# Refining a nanobody against a Mycena ricin B lectin domain

The target is a ricin B lectin domain-containing protein from Mycena, possibly just one domain of it: MTAIPTDGTAYVMQDGRTTRCVTLGASPATNYAKIGMEVCVAGSTSQQWKAVSTNADGIHFAFASVAAPSTYLSYVSAEIPNSGGQASLYQQSMGHPEPLEFLLQPAPTANMSILYFSNGPGGVLTANTPDTAANPSQPSPLMMEIVTIDSFTFAYTEPSQFWGFTPVA

The starting binder is a nanobody (VHH), numbered sequentially rather than by an antibody scheme: QVQLQESGGGLVQPGGSLRLSCAASGSISIFNFMGWYRQVPGKERELVATILHDRYTYFADSARGRFTISRGNAKNTVYLQMNNLKPEDTAVYYCWSRSPSNPDDQTWGQGTQVTVSS

Backbone model:
């Protein structure tokens, strides 16, 4: 597990709380398949994300689906938090919009990062708490939320916003 | 040890503007927050504004809409543009930088006085 991925390498992405994996949903409908948090399955290409460097600074990346190449971890722009709201994440094709860029910022937890939505203040990749309904394998939401920072110390405090990258062998 | 040096403070009439500057004596990590706190004598320091990298900004409610913050990464410099100043903005303004992973790893400037009075 590493905090900063390498360009061109595929990873499993896990947050600091749920132990679930970022997963491209199985929906047959469109290139707008939902992305959520599901139980990790070894070898599942729907849980594998290729890091694509988007800036020479080594801390900006987009994440391409291994299962559906040329599509990216993205969101519906009307749902971006710009005043404290939430947004759900969806697969989107490269052709519209441009691949979503994340800025990677070291988290307090070793080998983990905060993933800032690079074109907006305070929005970060967030794993929501799993629904405890009858089917525990149901995807739990993956969202863009306002970063959780202690207003006095200005420290990051929410482990569901801390992300580690495990290379695919 | 990196040191932070503020400049640009002074006396200004209500409704006026000031631009504060802060320069680091050496390299500051691109991961560090930089920003400004202020202190009125007898009170605790309070956040005014912070910036991460060159564009991820936070403002206290009292500053939002009137102040802007920017960061010159090549020179390890942060700027606070203060517009429509009010007497309540009178304080010593401190430049500040902090590691994102260790709140005890932070640096303060010496402070610059801003006085807003008619």
């Amino acid at each position: 597990m590493t905090a900063i991925p390498t360009d061109g390498t595929a990873y499993v992405m896990q947050d600091g709380r749920t132990t679930r994996c970022v997963t491209l949903g199985a929906s047959p409908a469109t290139n707008y398949a939902k992305i959520g948090m599901e139980v990790c399955v070894a070898g599942s290409t729907s849980q594998q994300w290729k890091a694509v460097s988007t800036n020479a600074d080594g801390i900006h990346f987009a994440f391409a689906s291994v299962a559906a190449p040329s599509t990216y971890l993205s969101y519906v722009s009307a749902e971006i938090p710009n005043s404290g709201g939430q947004a759900s994440l969806y697969q989107q094709s490269m052709g519209h919009p441009e691949p979503l860029e994340f800025l990677l910022q070291p988290a307090p937890t070793a080998n983990m990062s905060i993933l800032y939505f690079s074109n907006g203040p305070g929005g970060v990749l967030t794993a929501n708490t799993p629904d405890t309904a009858a089917n525990p394998s149901q995807p739990s939401p993956l969202m863009m939320e306002i970063v959780t920072i202690d207003s006095f110390t200005f420290a990051y405090t929410e482990p569901s916003q801390f992300w580690g990258f495990t290379p695919v062998a | 040890q990196v040191q932070l040096q503020e400049s640009g403070g002074g006396l200004v009439q209500p409704g006026g503007s000031l631009r504060l500057s802060c320069a680091a004596s050496g390299s500051i990590s691109i991961f560090n927050f930089m920003g400004w706190y202020r202190q009125v004598p007898g009170k605790e320091r309070e956040l005014v504004a912070t910036i991460l990298h060159d564009r991820y900004t936070y403002f206290a409610d009292s500053a939002r809409g009137r102040f802007t913050i920017s960061r010159g990464n090549a020179k390890n410099t942060v700027y606070l543009q203060m517009n429509n100043l009010k007497p309540e903005d009178t304080a010593v303004y401190y430049c500040w930088s902090r590691s994102p992973s260790n709140p005890d790893d932070q640096t303060w400037g010496q402070g610059t006085q801003v006085t807003v009075s008619s």

The site on the target spans strand residues L103 to P106, Y116 and F117, along with loop residues D57, I59, A107, P108, S118 to G120, V147, I149 and T153 to Y156. Every complex here is a model, and every outcome is computed rather than measured.

Each step changes binder residues in the reference, the best design so far. The first reference is the starting nanobody, which has no dependable pose on the target.

## Step 1: F33→W + Y56→K + P100→F

These changes enlarge a ring in CDR1, add a charge in CDR2 and replace a CDR3 proline, all at positions with no known contacts. Predicted binding is reduced. The variant also lacks a reliable pose, so the cause is unclear.

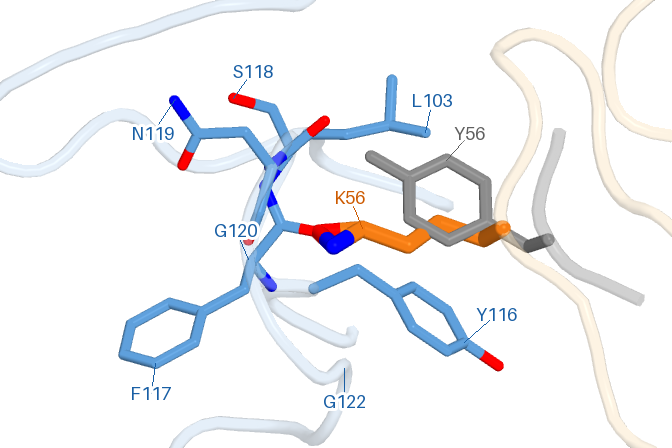
Y56→K near target Y116 to G120, with the old side chain gray, the new one orange and the target's residues blue. Here and below, any dashes link polar atoms that lie close in one sampled model; the text follows the consensus of the predictions, so the two can differ.

## Step 2: I30→R + S101→A

CDR1 gains a positive charge and CDR3 loses a hydroxyl, again with no established contacts. The pair comes out behind in the prediction. The placement stays uncertain, and neither change can be judged alone.

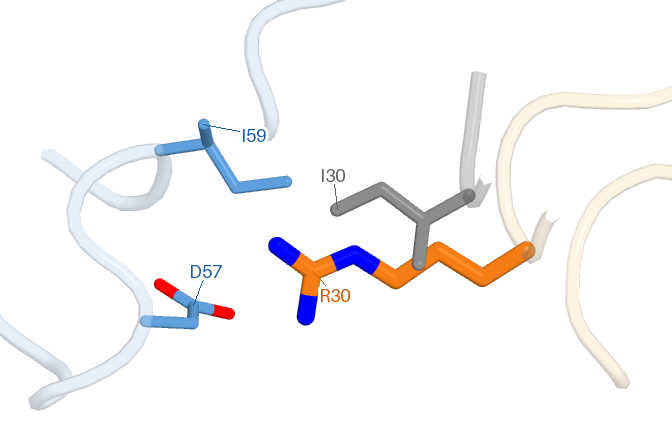
I30→R with target D57 and I59.

## Step 3: F31→E + F33→L + Y56→W

Two CDR1 rings give way to an acid and an aliphatic side chain, while the CDR2 ring grows. Their original partners are unknown. Predicted affinity falls, and no trustworthy pose emerges to explain why.

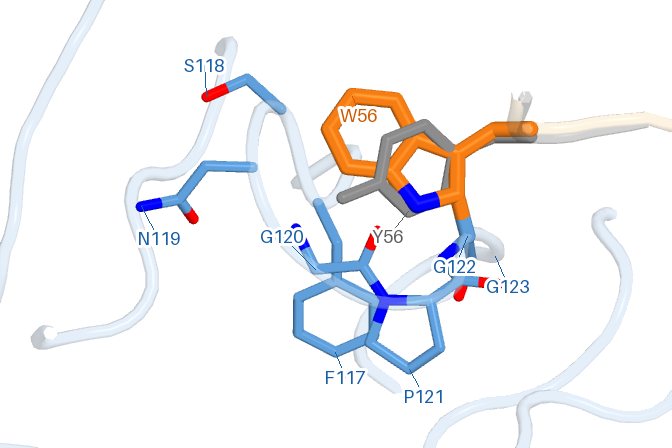
Y56→W near target F117 to G123, with the old binder laid onto the new pose.

## Step 4: I30→R + Y56→F + S99→N

Still without contacts to go on, this step retries arginine at 30, removes the hydroxyl at 56 and puts an amide at 99 in CDR3. Predicted binding is improved, and this becomes the reference.

The binder now adopts a well-defined pose. F56 rests against target Y116, R30 grazes target D57 and I59, and N99 has no stable partner. Phenylalanine may suit this spot because it has no hydroxyl to bury, though its effect is not isolated.

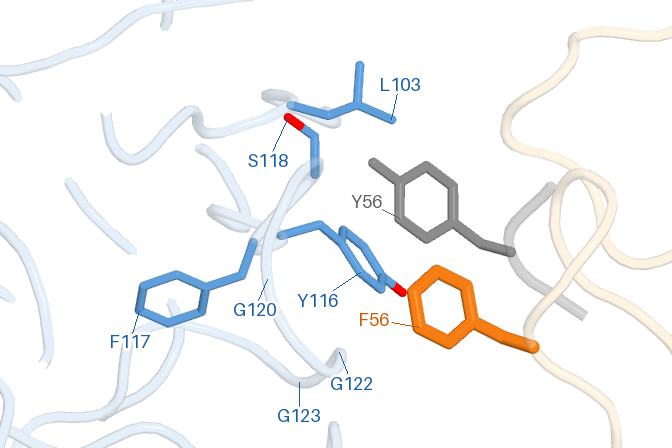
Y56→F with target L103, Y116, F117 and S118.

## Step 5: R30→K + P100→M + P103→Y

R30 only brushes the target. The binder's P100 and P103 both lie against target A155, and P100 also meets target Y156, to which it makes a main-chain hydrogen bond. The set is predicted to be strongly deleterious. The pose becomes unreliable, perhaps because the prolines hold CDR3 in shape.

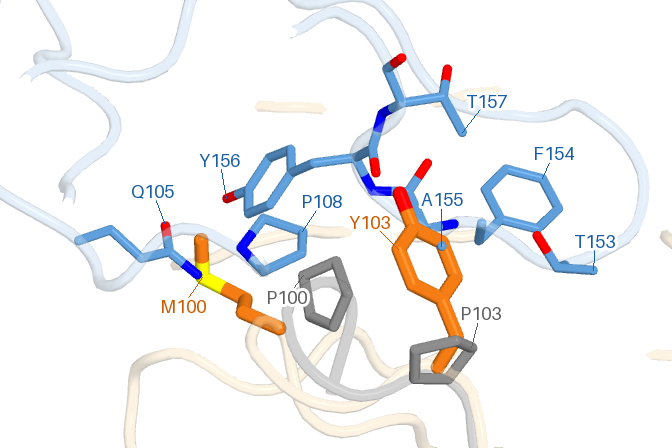
P100→M + P103→Y near target F154 to Y156, with the variant laid onto the reference pose.

## Step 6: F56→Y + Y58→K + N102→K

In CDR2, F56 touches target Y116 and Y58 touches target F154, while N102 in CDR3 has no lasting contact. The variant comes out behind in the prediction, with no clear placement. A hydroxyl and a charge may be unwelcome beside these aromatic rings.

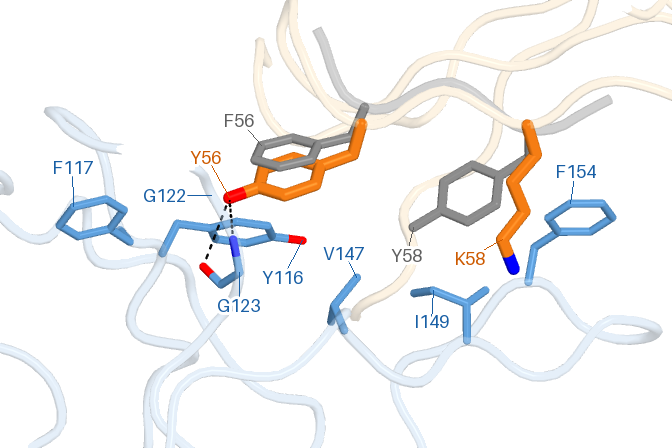
F56→Y + Y58→K with target Y116, V147, I149 and F154.

## Step 7: P100→W + S101→V

P100 sits against target A155 and Y156, and S101 hydrogen-bonds to the backbone of target P106. Predicted affinity falls sharply. The defined pose is lost, suggesting that this part of CDR3 has little room for bulk.

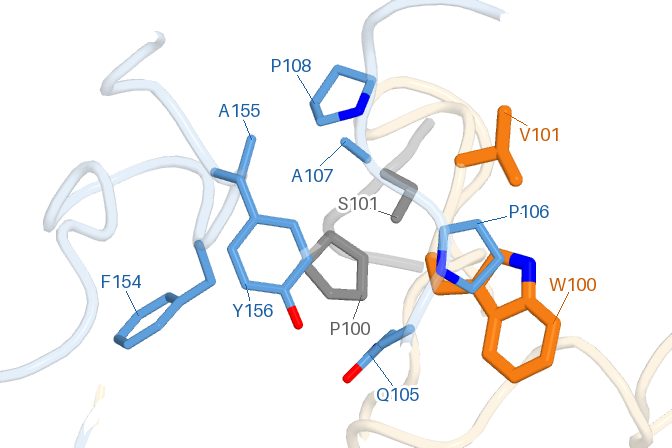
P100→W + S101→V near target P106 and Y156, with the variant laid onto the reference pose.

## Step 8: F56→E + W96→V

F56 leans on target Y116, and W96 in CDR3 leans on target F154. The changes are predicted to be harmful, and the pose turns uncertain. Removing two ring-to-ring contacts probably sacrifices buried hydrophobic surface.

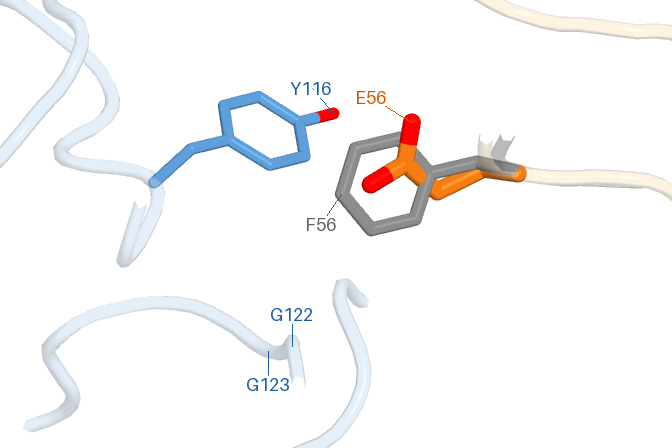
F56→E near target Y116, with the variant laid onto the reference pose.

## Step 9: R30→W + S101→F

Aromatics replace R30, at the fringe of target D57 and I59, and S101, which bonds to the main chain of target P106. Predicted binding is reduced, without a dependable pose. Crowding at 101 would fit step 7, but the tryptophan could also be responsible.

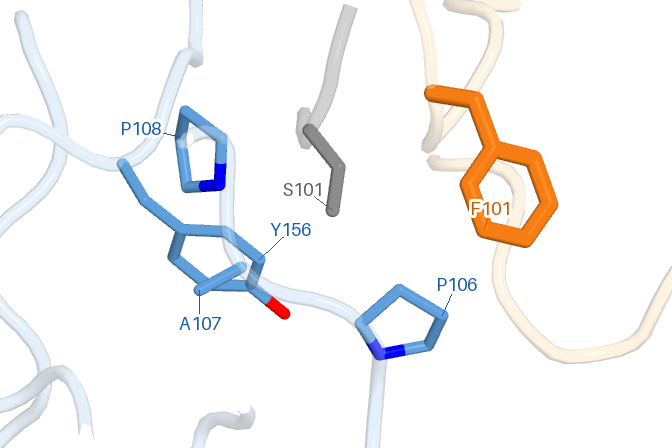
S101→F near target P106 to P108 and Y156, with the variant laid onto the reference pose.

## Step 10: R55→K + F56→L + R98→P

R55 in CDR2 and R98 in CDR3 hydrogen-bond to the backbone of target S118 and T153, respectively, while F56 contacts target Y116. The variant comes out far behind in the prediction and cannot be placed reliably. Both bonds and a ring contact are at risk, and proline may also distort CDR3.

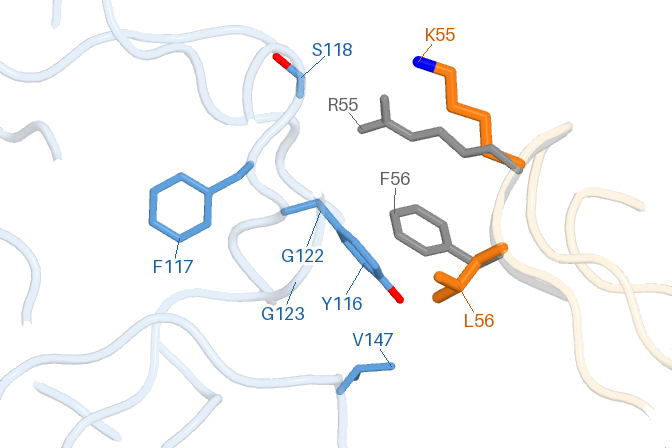
R55→K + F56→L near target Y116 to S118, with the variant laid onto the reference pose.

## Step 11: T50→V + P100→W

T50 in CDR2 touches target F154, and P100 adjoins target A155 and Y156. Predicted affinity falls, and the pose is again unresolved. Valine is close to threonine in shape, so the tryptophan is the likelier culprit, though it is not tested alone.

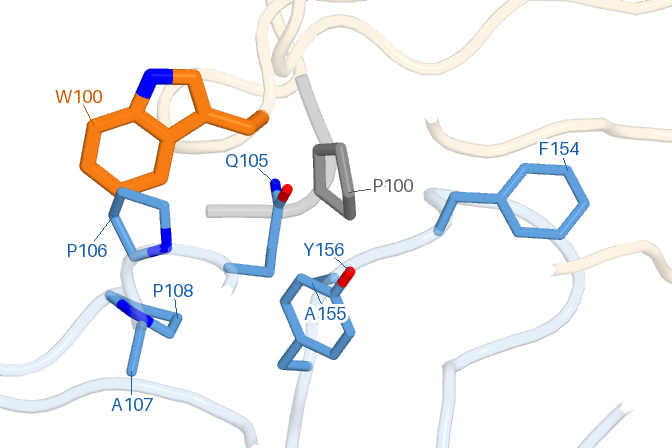
P100→W with target Q105 to P108 and F154 to Y156.

## Step 12: R98→H + P100→L

R98 lies along target T153 and bonds to its backbone, while P100 engages target A155 and Y156. The pair is predicted to be very harmful, leaving no convincing pose. Even a medium-sized hydrophobic residue may be unable to stand in for proline's rigid ring.

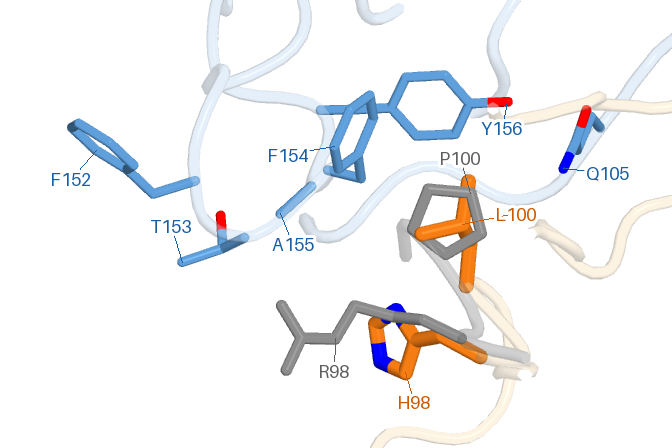
R98→H + P100→L near target T153 to Y156, with the variant laid onto the reference pose.

## Step 13: F33→Y + W96→F + R98→H

F33 contacts target I149 and F154, W96 contacts target F154, and R98 bonds to target T153. Predicted binding is essentially unchanged, so the reference stays.

Y33 hydrogen-bonds to target Y116 and touches target I149 and Y156. H98 lies against target F154 and bonds to its backbone. The binder's R30 gains a bond to the main chain of target D57, and its F31 reaches target I59. However, binder positions 33, 47, 58 and 96 all stop packing against target F154, so gains and losses may cancel. Histidine's tolerance here points to P100→L as the problem in step 12.

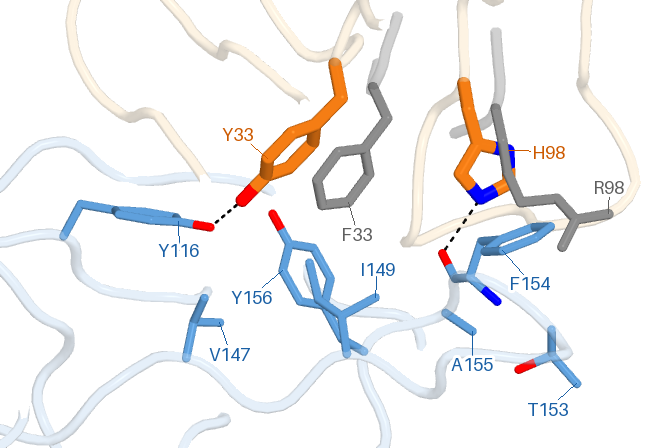
F33→Y + R98→H with target Y116, I149, F154 and Y156.

## Step 14: R30→P + F56→I + P100→L

R30 skims target D57 and I59, F56 meets target Y116, and P100 meets target A155 and Y156. Predicted affinity drops steeply, and the placement becomes doubtful. The loss is consistent with earlier replacements of F56 and P100, but cannot be divided among the changes.

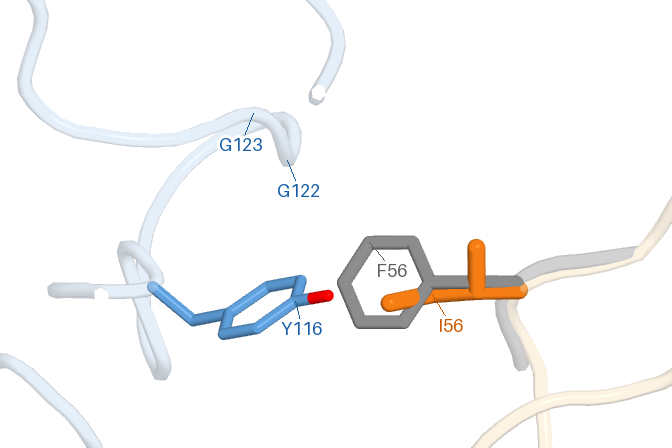
F56→I near target Y116, with the variant laid onto the reference pose.

## Step 15: Y58→L + S101→A

Y58 rests on target F154, and S101 hydrogen-bonds to the backbone of target P106. Predicted binding is greatly improved, and both changes enter the reference.

L58 reaches target V147 and I149 as well as F154. A101 gives up the hydrogen bond and nestles among target P106, A107, P108 and Y156. Elsewhere, R30 bonds to the main chain of target D57, and R98 and P100 gain contact with target F154. The binder's F31 and P103 lose target Q105 and A155, respectively.

Both changes remove a hydroxyl from largely nonpolar surroundings, which plausibly allows a closer fit. S101→A was also in the unsuccessful step 2, so any benefit from it may depend on the rest of the binder.

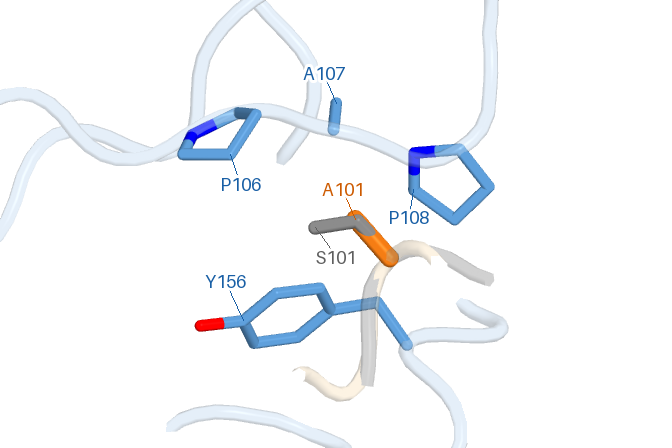
S101→A with target P106, A107, P108 and Y156.

## Step 16: F33→W + F56→Y + L58→T

F33 and L58 share target I149 and F154, and L58 also touches target V147. F56 now lies against target L103 and Y116 to S118. The combination is predicted to be severely deleterious, and the pose is no longer reliable. Extra bulk at 33 and hydroxyls at 56 and 58 may each disturb the packing.

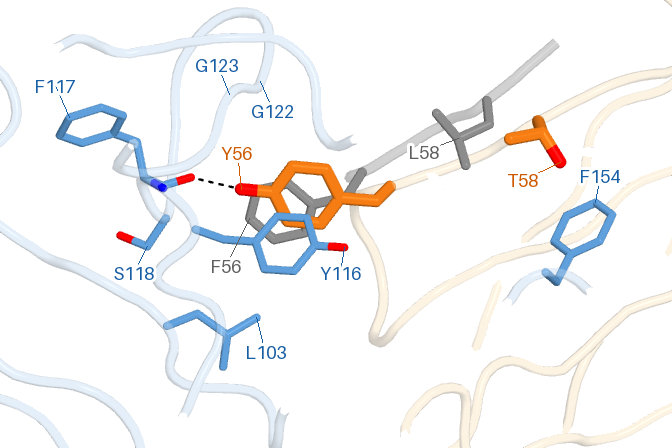
F56→Y + L58→T with target L103, Y116 and F154.

## Step 17: L58→F + R98→K + N102→D

L58 covers target V147, I149 and F154. R98 bonds to the backbone of target T153 and touches target F154, while N102 has no steady partner. Predicted affinity rises, making this the new reference.

F58 retains only target V147. K98 keeps target F154 but loses the hydrogen bond, and D102 makes no persistent contact. These contacts do not explain the gain.

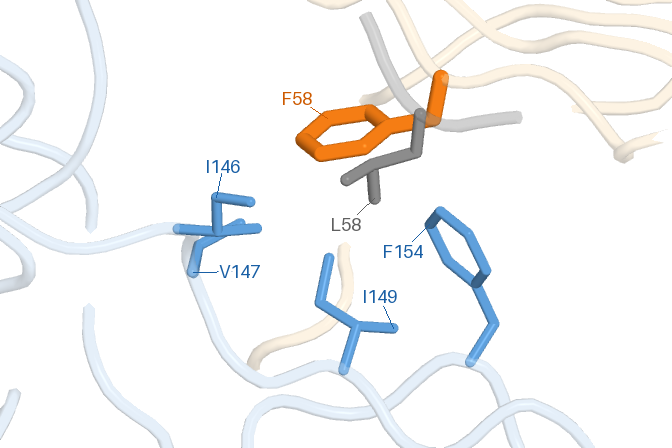
L58→F with target I146, V147, I149 and F154.

## Step 18: R30→Y + F33→I + N99→W

R30 bonds to the main chain of target D57 and rests on target I59. F33 contacts target I149 and F154, and N99 just grazes target P106. The variant comes out well behind in the prediction, with no settled pose. Disrupting both CDR1 contacts is a plausible cause, as is crowding at 99.

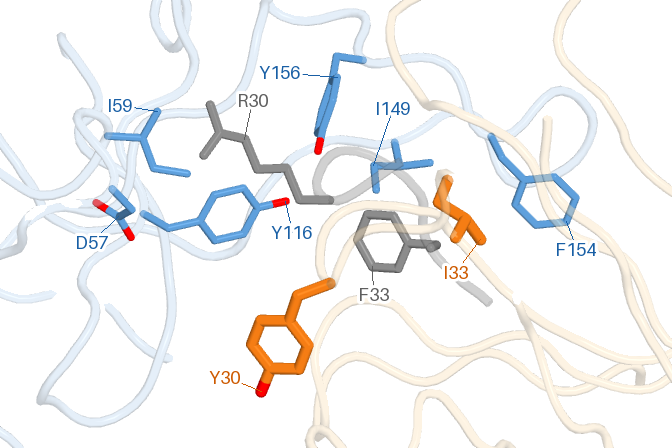
R30→Y + F33→I with target D57, I59, I149 and F154.

## The resulting design

The best design comes from step 17 and carries I30→R + Y56→F + Y58→F + R98→K + S99→N + S101→A + N102→D. Its modelled interface is well defined, and its predicted binding is far better than that of the start.

Its sequence is: QVQLQESGGGLVQPGGSLRLSCAASGSISRFNFMGWYRQVPGKERELVATILHDRFTFFADSARGRFTISRGNAKNTVYLQMNNLKPEDTAVYYCWSKNPADPDDQTWGQGTQVTVSS

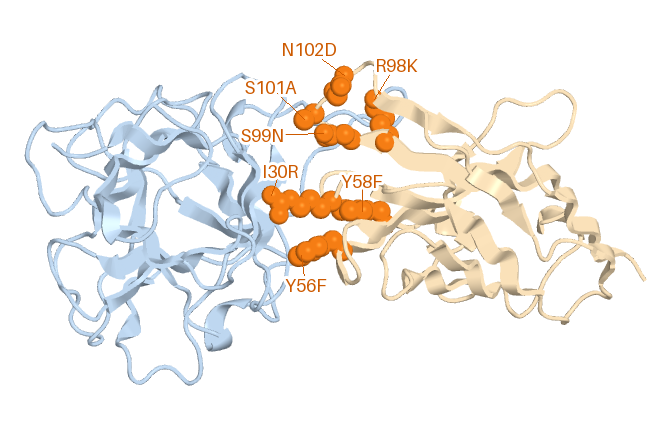
The whole final complex, with the target pale blue, the binder pale orange and the side chains that differ from the start as orange spheres.

## What this target wants

The predictions favor a largely hydrophobic interface around target F154, which binder F33, T50, W96, K98 and P100 surround. In CDR3 they favor proline at 100, with its backbone bond to target Y156, followed by a small alanine against target P106 to P108. Position 98 accommodates arginine, lysine or histidine.

In CDR2, the models prefer phenylalanine at 56, against target L103 and Y116 to S118, with binder L52 and H53 extending that patch. Position 58 suits leucine or phenylalanine beside target V147. Arginines at 30 and 55 add hydrogen bonds to the backbone of target D57 and S118.

The predictions disfavor replacing P100 or F56, enlarging 101, putting lysine or threonine at 58, and using tryptophan or an aliphatic residue at 33. Because every step combines changes, these preferences are inferred from patterns across variants.